# Minibinder edits against a cold-shock DNA-binding protein

The target is a protein of the cold-shock DNA-binding family.

Target sequence: MPTGTVKFFNDDKGFGFITPENGGTDVFVHVSALQRGGSLREGDKVSYELGQDRKTGKSKAENVSVL

Starting binder: SSSSEEAEAELYERATNAYERAEKFSEKTRKEMKEIVKEAGLPPKSASAGGLVMLPKEKLEAVIKEAEKRGKKELATFARMVRETMKAADKEG

Structure prediction before any mutation:
């Protein structure tokens, strides 16, 4: 299960990026992917699942939970 | 609803494109971005993709204008991409 740290999150706009713990490209996260609702803050430790945006083929975070 | 899903997809595409562009900036370009942000009266942390997306609309416009004034086309394009990302985010809501 991937884990990472929130690099930034704009609460008003509902999106941000996660830096993966094991390295690699930062991962897009939308507020709708949060399992418990709410929002994220820079520095939050999170677990997530990797999904793929069908249009671009790029990774995005799904089922995101703050640890 | 389909409208909300389409808006989220547009936000995803624009945010990812802007973020990936910023990740490819040279050290020279990053230094120039810090100078532009400083001239616009903003704190140093604003000189990143994450920093720009946190700015009020007026401050983001100031960054765009300063980049254009300096003839920094790559940075002006990037700041405009952030503006379009913010517009897409507003539509999603």
């Amino acid at each position: 299960m991937p884990t990472g740290t929130v690099k930034f999150f704009n609460d008003d706009k509902g999106f941000g990026f996660i830096t993966p713990e094991n390295g690699g490209t930062d991962v897009f996260v939308h507020v709708s992917a949060l399992q418990r609702g709410g929002s994220l803050r820079e520095g939050d430790k999170v677990s997530y699942e990797l999904g793929q945006d069908r249009k671009t083929g790029k990774s995005k975070a799904e089922n995101v939970s703050v640890l | 609803s389909s409208s909300s899903e389409e808006a989220e997809a547009e936000l995803y595409e624009r945010a990812t494109n802007a973020y990936e562009r910023a990740e490819k900036f040279s050290e020279k370009t990053r230094k120039e971005m810090k100078e532009i942000v400083k001239e616009a009266g903003l704190p140093p942390k604003s000189a990143s993709a994450g920093g720009l997306v946190m700015l009020p609309k007026e401050k983001l416009e100031a960054v765009i204008k300063e980049a254009e004034k300096r003839g920094k086309k790559e940075l002006a394009t990037f700041a405009r991409m952030v503006r379009e990302t913010m517009k897409a985010a507003d539509k999603e809501g």

None of these binders was made or assayed, so all structures and binding effects are predictions.

## Helices 1, 3 and 5 against the target's strands

The first step, Gly50→Tyr + Met86→Phe + Asp90→Glu, ranked lower than the starting design, which remained the current lead. On the binder, Gly50 in helix 3 had only grazed the target's Phe8, while Met86 and Asp90 in helix 5 met the target's Lys13 through packing and a salt bridge, respectively. The variant could not be placed reliably. Every edit added bulk, so crowding is plausible, but none can be singled out.

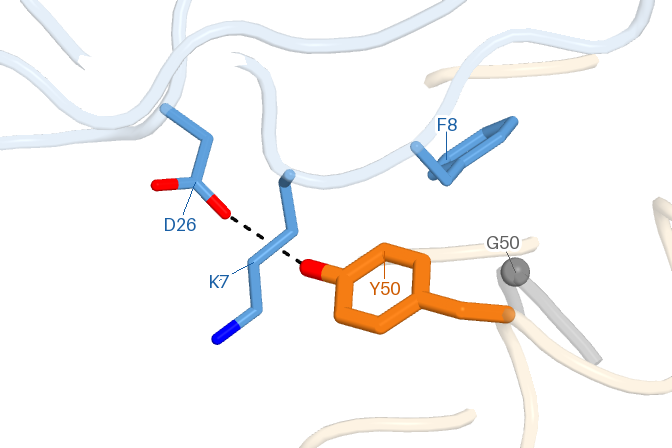
Gly50→Tyr near the target's Lys7, Phe8 and Asp26, with the old side chain gray, the new one orange and target residues blue. In every panel, a dashed line is a polar contact in that particular model; some don't hold up in repeat predictions, and the text doesn't count them.

Leu11→Ile + Thr85→Leu left predicted affinity about the same and was not kept. Both positions still lay against the target's Phe15, and Ile11 also reached its Phe28. The binder's Ala15 and Met86 picked up aromatic contacts too, but the extra packing brought no clear benefit.

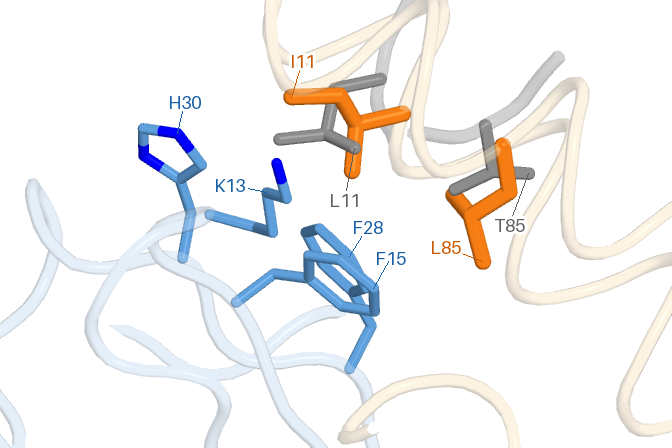
Leu11→Ile + Thr85→Leu with the target's Lys13, Phe15, Phe28 and His30.

Glu13→Tyr + Met54→Ile was predicted to impair binding severely. The binder's Glu13 had formed a salt bridge with the target's Lys55, and Met54 had rested against the target's Asn10. Losing the charge or introducing a β-branched residue into helix 3 could have mattered, but there was no dependable model of the new complex.

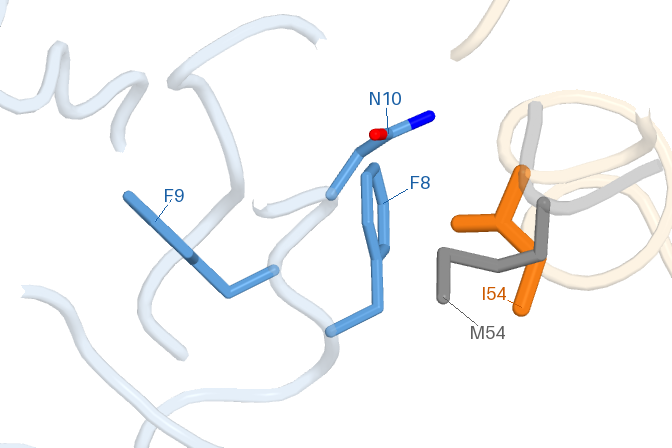
Met54→Ile beside the target's Phe8, Phe9 and Asn10.

Met54→Trp, made alone, ranked lower. The binder's placement again became uncertain, so the new contacts are unknown. A large, rigid indole may fit less easily beside the target's Asn10 than flexible methionine does.

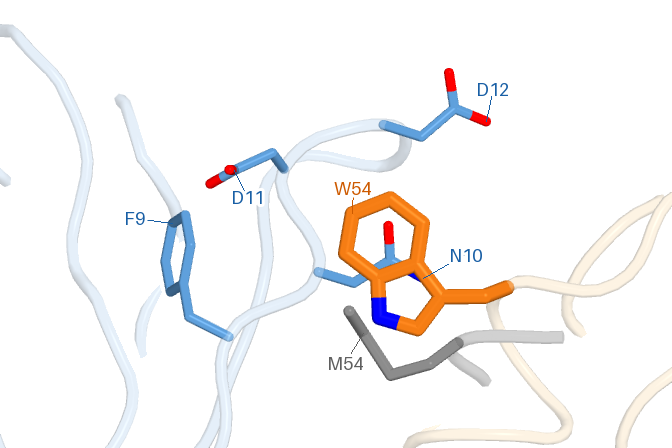
Met54→Trp with the target's Phe9, Asn10, Asp11 and Asp12.

With Ala15→Lys + Glu20→Asp + Glu92→Ile, predicted affinity was far lower. Ala15 had sat against the target's Phe15 and Phe28, Glu20 had paired with its Lys58, and Glu92 had only brushed its His30. No convincing binding geometry emerged. A long, charged lysine among aromatic rings is a reasonable suspect, although the shorter acid at binder position 20 might also have lost the salt bridge.

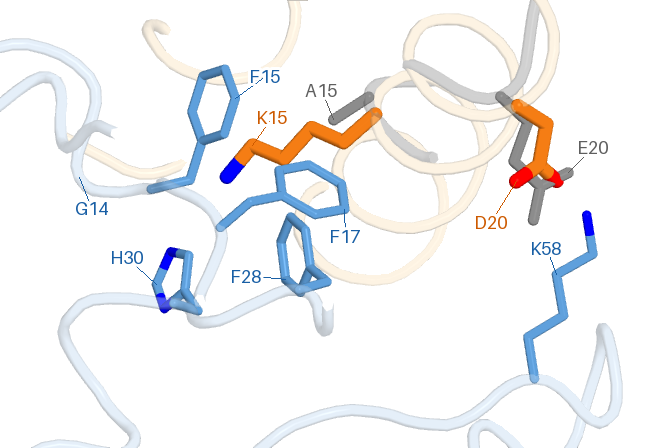
Ala15→Lys + Glu20→Asp laid onto the earlier design's pose, near the target's Phe15, Phe17, Phe28 and Lys58.

## Helix 1 around the target's Phe28, His30 and Lys58

Glu8→Thr ranked about level with the starting design, which was still the current lead. Threonine kept the packing against the target's His30 but gave up hydrogen bonds to His30 and Ser32. Either those bonds contributed little, or new packing elsewhere, such as the binder's Leu11 against the target's Phe28, made up for them.

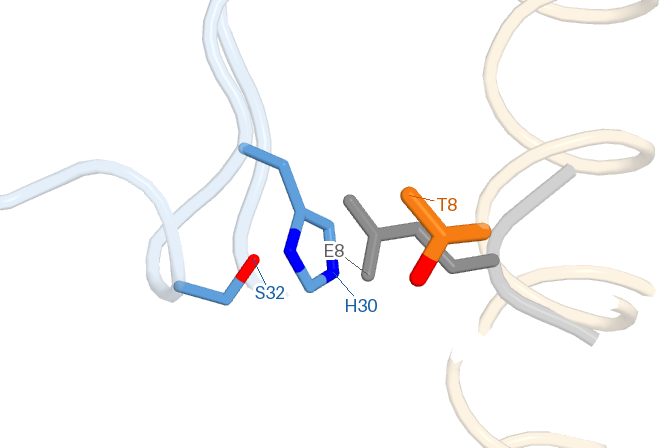
Glu8→Thr beside the target's His30 and Ser32.

Tyr12→Ile ranked far higher and became the current lead. Tyrosine had touched the target's Phe28, Asp53, Thr56, Lys58 and Lys60 and hydrogen-bonded to the backbone of Lys58 and Ser59. Isoleucine kept only the packing with Phe28, Asp53 and Lys58.

Neighbouring contacts shifted as well. The binder's Ala9 reached the target's Lys55, Leu11 reached its Phe28, and Glu8 exchanged packing against its His30 for a salt bridge to its Lys60, while the binder's Glu20 lost its salt bridge. A compact hydrophobic side chain may have let helix 1 seat more comfortably, outweighing the lost hydrogen bonds.

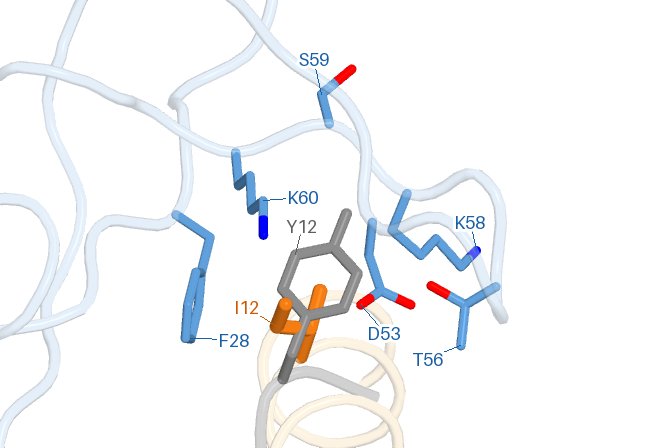
Tyr12→Ile among the target's Phe28, Asp53, Thr56, Lys58, Ser59 and Lys60.

Glu8→Leu + Glu13→Gln was predicted to improve binding, and both edits were carried forward. Leu8 lay against the target's His30 in place of the salt bridge to its Lys60, while Gln13 touched its Thr56 just as glutamate had. The binder's Glu92 gained a hydrogen bond to that same histidine. Leucine can pack well against an imidazole ring, but this step did not separate the two edits.

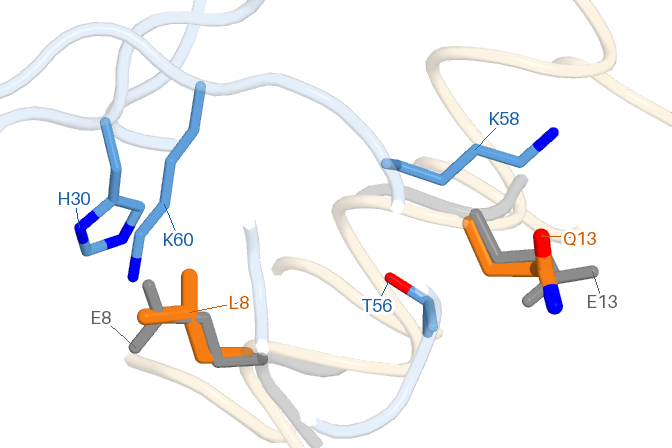
Glu8→Leu + Glu13→Gln with the target's His30, Thr56, Lys58 and Lys60.

Leu11→Lys gave a far lower predicted affinity. Leucine had covered the target's Phe15 and Phe28, and the lysine variant had no trustworthy docked arrangement. The likely cost was stripping water from a charged amine at a site suited to a hydrocarbon.

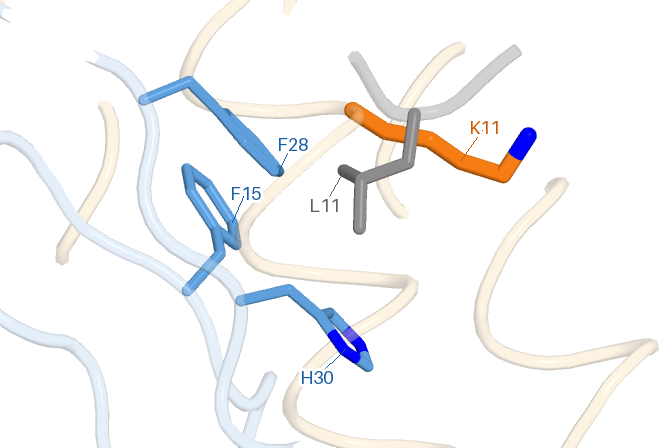
Leu11→Lys laid onto the earlier design's pose, with the target's Phe15, Phe28 and His30.

Leu8→Ile + Ile12→Ala + Asp90→Pro ranked far lower. Ile8 still met the target's His30, but Ala12 reached only its Phe28, losing Asp53 and Lys58. Pro90 gave up the salt bridge to the target's Lys13 and may also have disturbed helix 5, since proline lacks a backbone NH. Reduced packing, the lost charge and helix distortion could all have contributed.

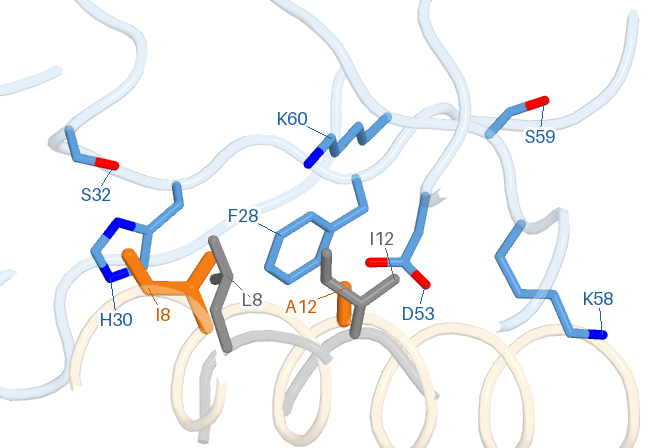
Leu8→Ile + Ile12→Ala near the target's Phe28, His30, Asp53 and Lys58.

Ala15→His + Thr16→Asp + Glu92→Thr was predicted to impair binding greatly. In the current lead, Ala15 nestled among the target's Phe15, Phe17 and Phe28, whereas histidine touched only Phe17. Asp16 gained a salt bridge to the target's Lys58, and Thr92 kept a hydrogen bond to its His30. Together with the earlier lysine variant, this suggests little room at binder position 15, though neither edit there was made alone.

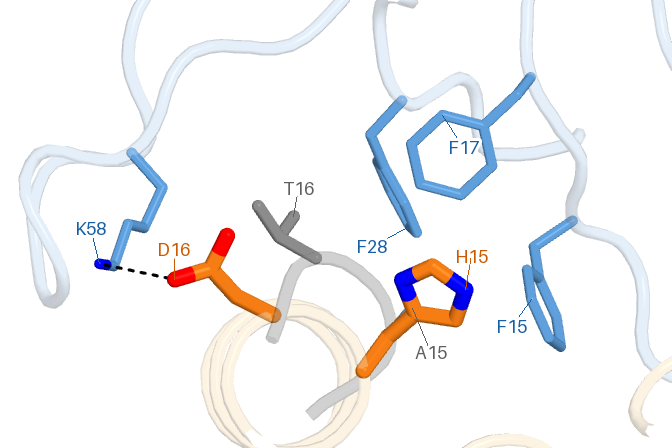
Ala15→His + Thr16→Asp with the target's Phe15, Phe17, Phe28 and Lys58.

After Gln13→Glu + Asn17→Asp, the ranking was essentially unchanged, and the current lead stayed. Binder position 13 touched the target's Thr56 either way, and Asp17 turned a marginal contact with its Lys58 into a salt bridge. Surface ion pairs often yield little because water already solvates both partners, which may have applied here.

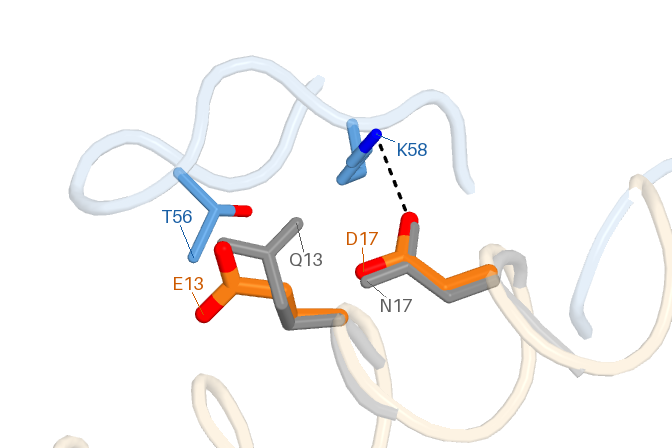
Gln13→Glu + Asn17→Asp beside the target's Thr56 and Lys58.

Ile12→Gln lowered predicted affinity. Glutamine lay against the target's Phe28 and Lys60 and restored the hydrogen bonds to the backbone of Lys58 and Ser59, while the binder's Ala9 lost touch with the target's Lys55. Both tyrosine and glutamine made those bonds and ranked below isoleucine, suggesting that nonpolar fit mattered more here.

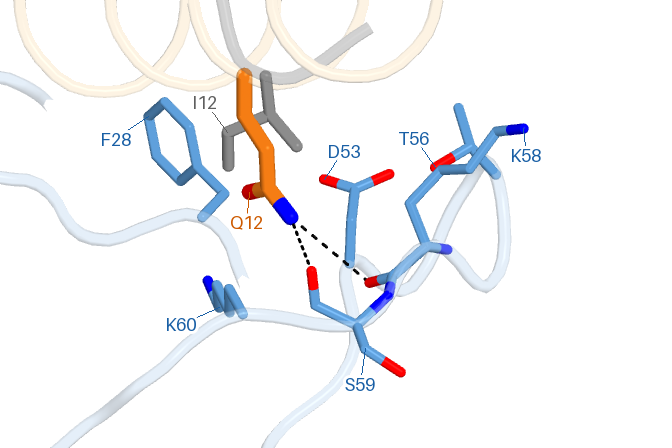
Ile12→Gln among the target's Phe28, Asp53, Lys58, Ser59 and Lys60.

## Helices 3 and 1 around the target's Phe8 and Phe17

Val53→Tyr raised predicted affinity and joined the current lead. Like valine, tyrosine contacted the target's Phe8 and Phe15 and made a backbone hydrogen bond to its Asn10. The binder's neighbouring Met54 now reached the target's Phe8 too. The larger side chain may have covered the rings more fully, although its unchanged partners do not explain the gain.

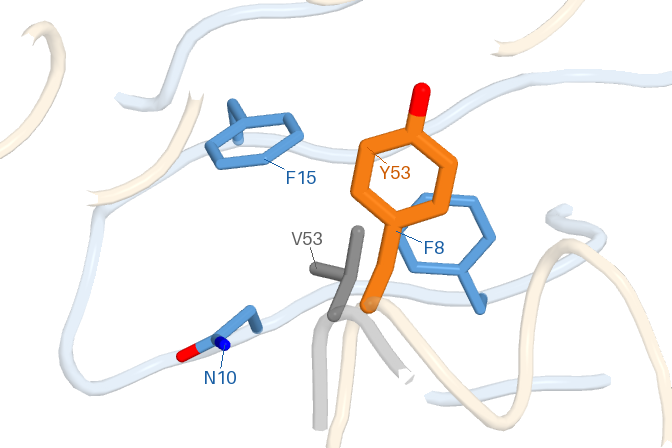
Val53→Tyr with the target's Phe8, Asn10 and Phe15.

Tyr19→Trp + Met54→Phe ranked about the same and was not adopted. Trp19 preserved the packing with the target's Phe8, Phe17 and Asp26 and the hydrogen bond to Asp26, and added contact with Lys7. Phe54 met the target's Phe8, Phe9 and Asn10, as methionine had. An aromatic residue could therefore be accommodated at binder position 54, at least in this combination.

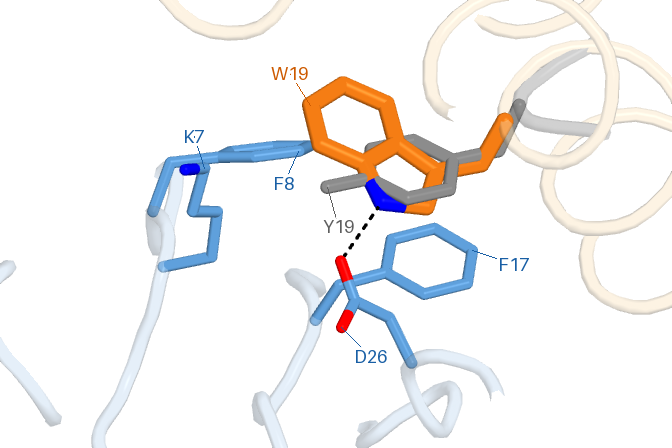
Tyr19→Trp near the target's Lys7, Phe8, Phe17 and Asp26.

Tyr53→Met was predicted to leave binding much as it was, so tyrosine stayed. Methionine retained the contacts with the target's Phe8 and Phe15 and the backbone hydrogen bond to its Asn10. Tyrosine's advantage over valine therefore probably came from size or reach, with no need for a ring or hydroxyl.

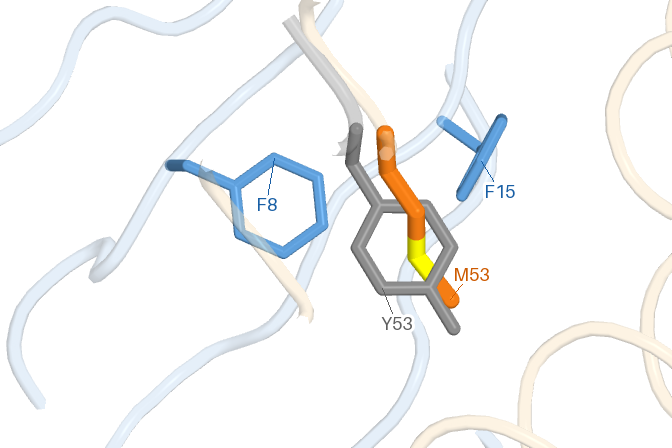
Tyr53→Met beside the target's Phe8 and Phe15.

Tyr19→Asn + Ala49→Tyr + Tyr53→Val ranked higher and became the current lead. Ala49 had made no consistent contact, but Tyr49 lay against the target's Phe8 and Phe17, the rings that the binder's Tyr19 had covered. The smaller Asn19 hydrogen-bonded to the target's Lys7 and Asp26 and still touched its Phe17, while the binder's Glu23 gained a salt bridge to that lysine. Val53 kept the aromatic contacts and the backbone hydrogen bond.

One reading is that helix 3 took over much of the ring packing while helix 1 served the polar edge. The gain belongs to the combination, since valine alone had earlier ranked below tyrosine.

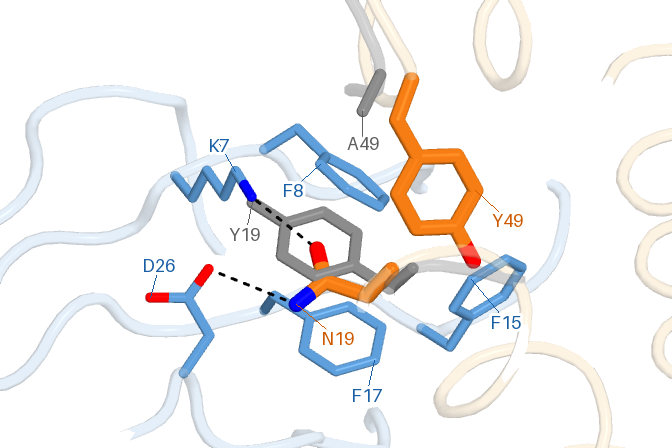
Tyr19→Asn + Ala49→Tyr with the target's Lys7, Phe8, Phe15, Phe17 and Asp26.

## The polar edges along helix 1

Leu8→Glu made no real difference to predicted affinity, and leucine was retained. Glutamate traded packing against the target's His30 for a salt bridge with its Lys60. The two interactions seemed interchangeable here, which cautions against crediting leucine alone for the earlier gain from Glu8→Leu + Glu13→Gln.

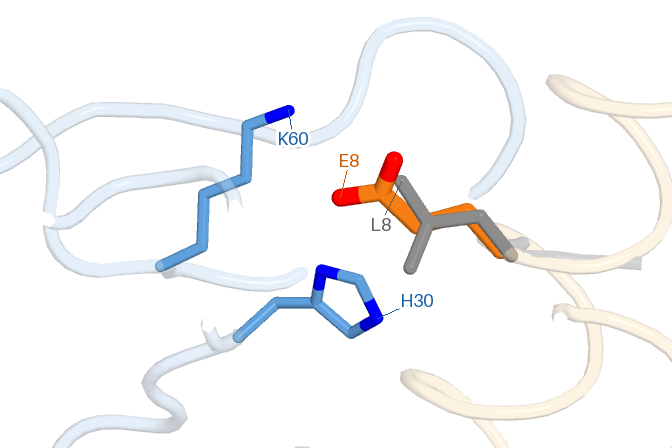
Leu8→Glu with the target's His30 and Lys60.

Asn19→Ala ranked on a par with the current lead, which kept asparagine. Alanine still touched the target's Phe17 but could not hydrogen-bond to its Lys7 or Asp26. Those bonds apparently added little, which points indirectly to the binder's Tyr49 packing as a source of the three-edit gain.

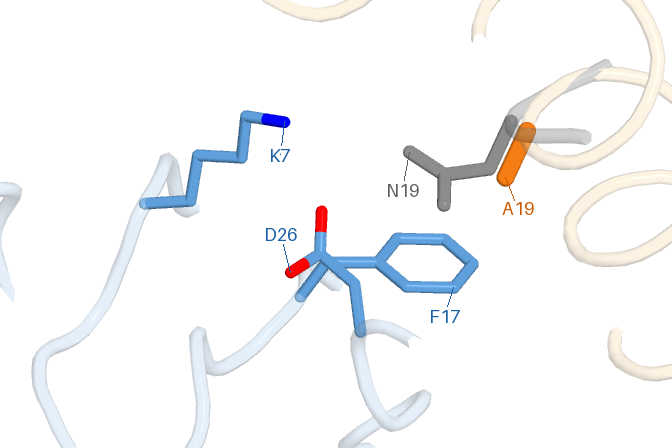
Asn19→Ala beside the target's Lys7, Phe17 and Asp26.

## The whole interface

The best design overall carried Glu8→Leu + Tyr12→Ile + Glu13→Gln + Tyr19→Asn + Ala49→Tyr. It ranked far higher than the start, and its interface was predicted with confidence.

Final binder: SSSSEEALAELIQRATNANERAEKFSEKTRKEMKEIVKEAGLPPKSASYGGLVMLPKEKLEAVIKEAEKRGKKELATFARMVRETMKAADKEG

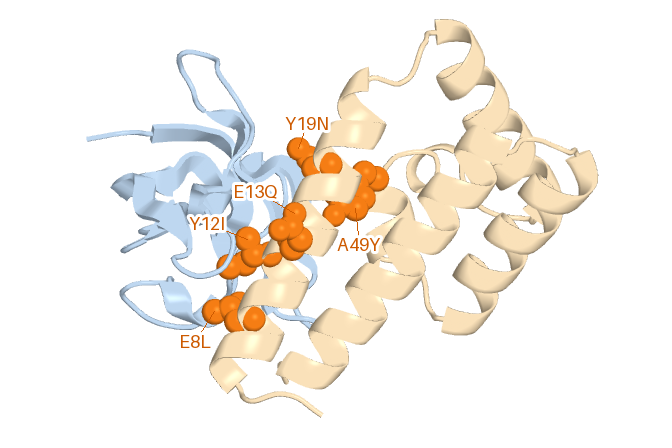
The final complex, with the target pale blue, the binder pale orange and side chains that differ from the start as orange spheres.

The predictions favor close hydrophobic coverage of the target's Phe8, Phe15, Phe17 and Phe28. On binder helix 1, that means an aliphatic residue such as leucine at 11, isoleucine at 12 and probably a residue as small as alanine at 15. On helix 3, they favor Tyr49 combined with Val53 and a small residue at position 19 of helix 1. Without that combination, tyrosine or methionine is preferred at 53. Helix 5 completes the modelled interface, with Thr85, Met86 and Ala89 against the target's Phe15 and Asp90 paired with its Lys13.

Binder position 8 accepts varied chemistry, and extra hydrogen bonds or salt bridges at the edges offer little predicted affinity. The predictions argue against lysine at 11, tyrosine or glutamine at 12 and tryptophan at 54. Less certainly, because these came with other edits, they also disfavor alanine at 12, tyrosine at 13 or 50, large polar residues at 15, isoleucine at 54 and proline at 90.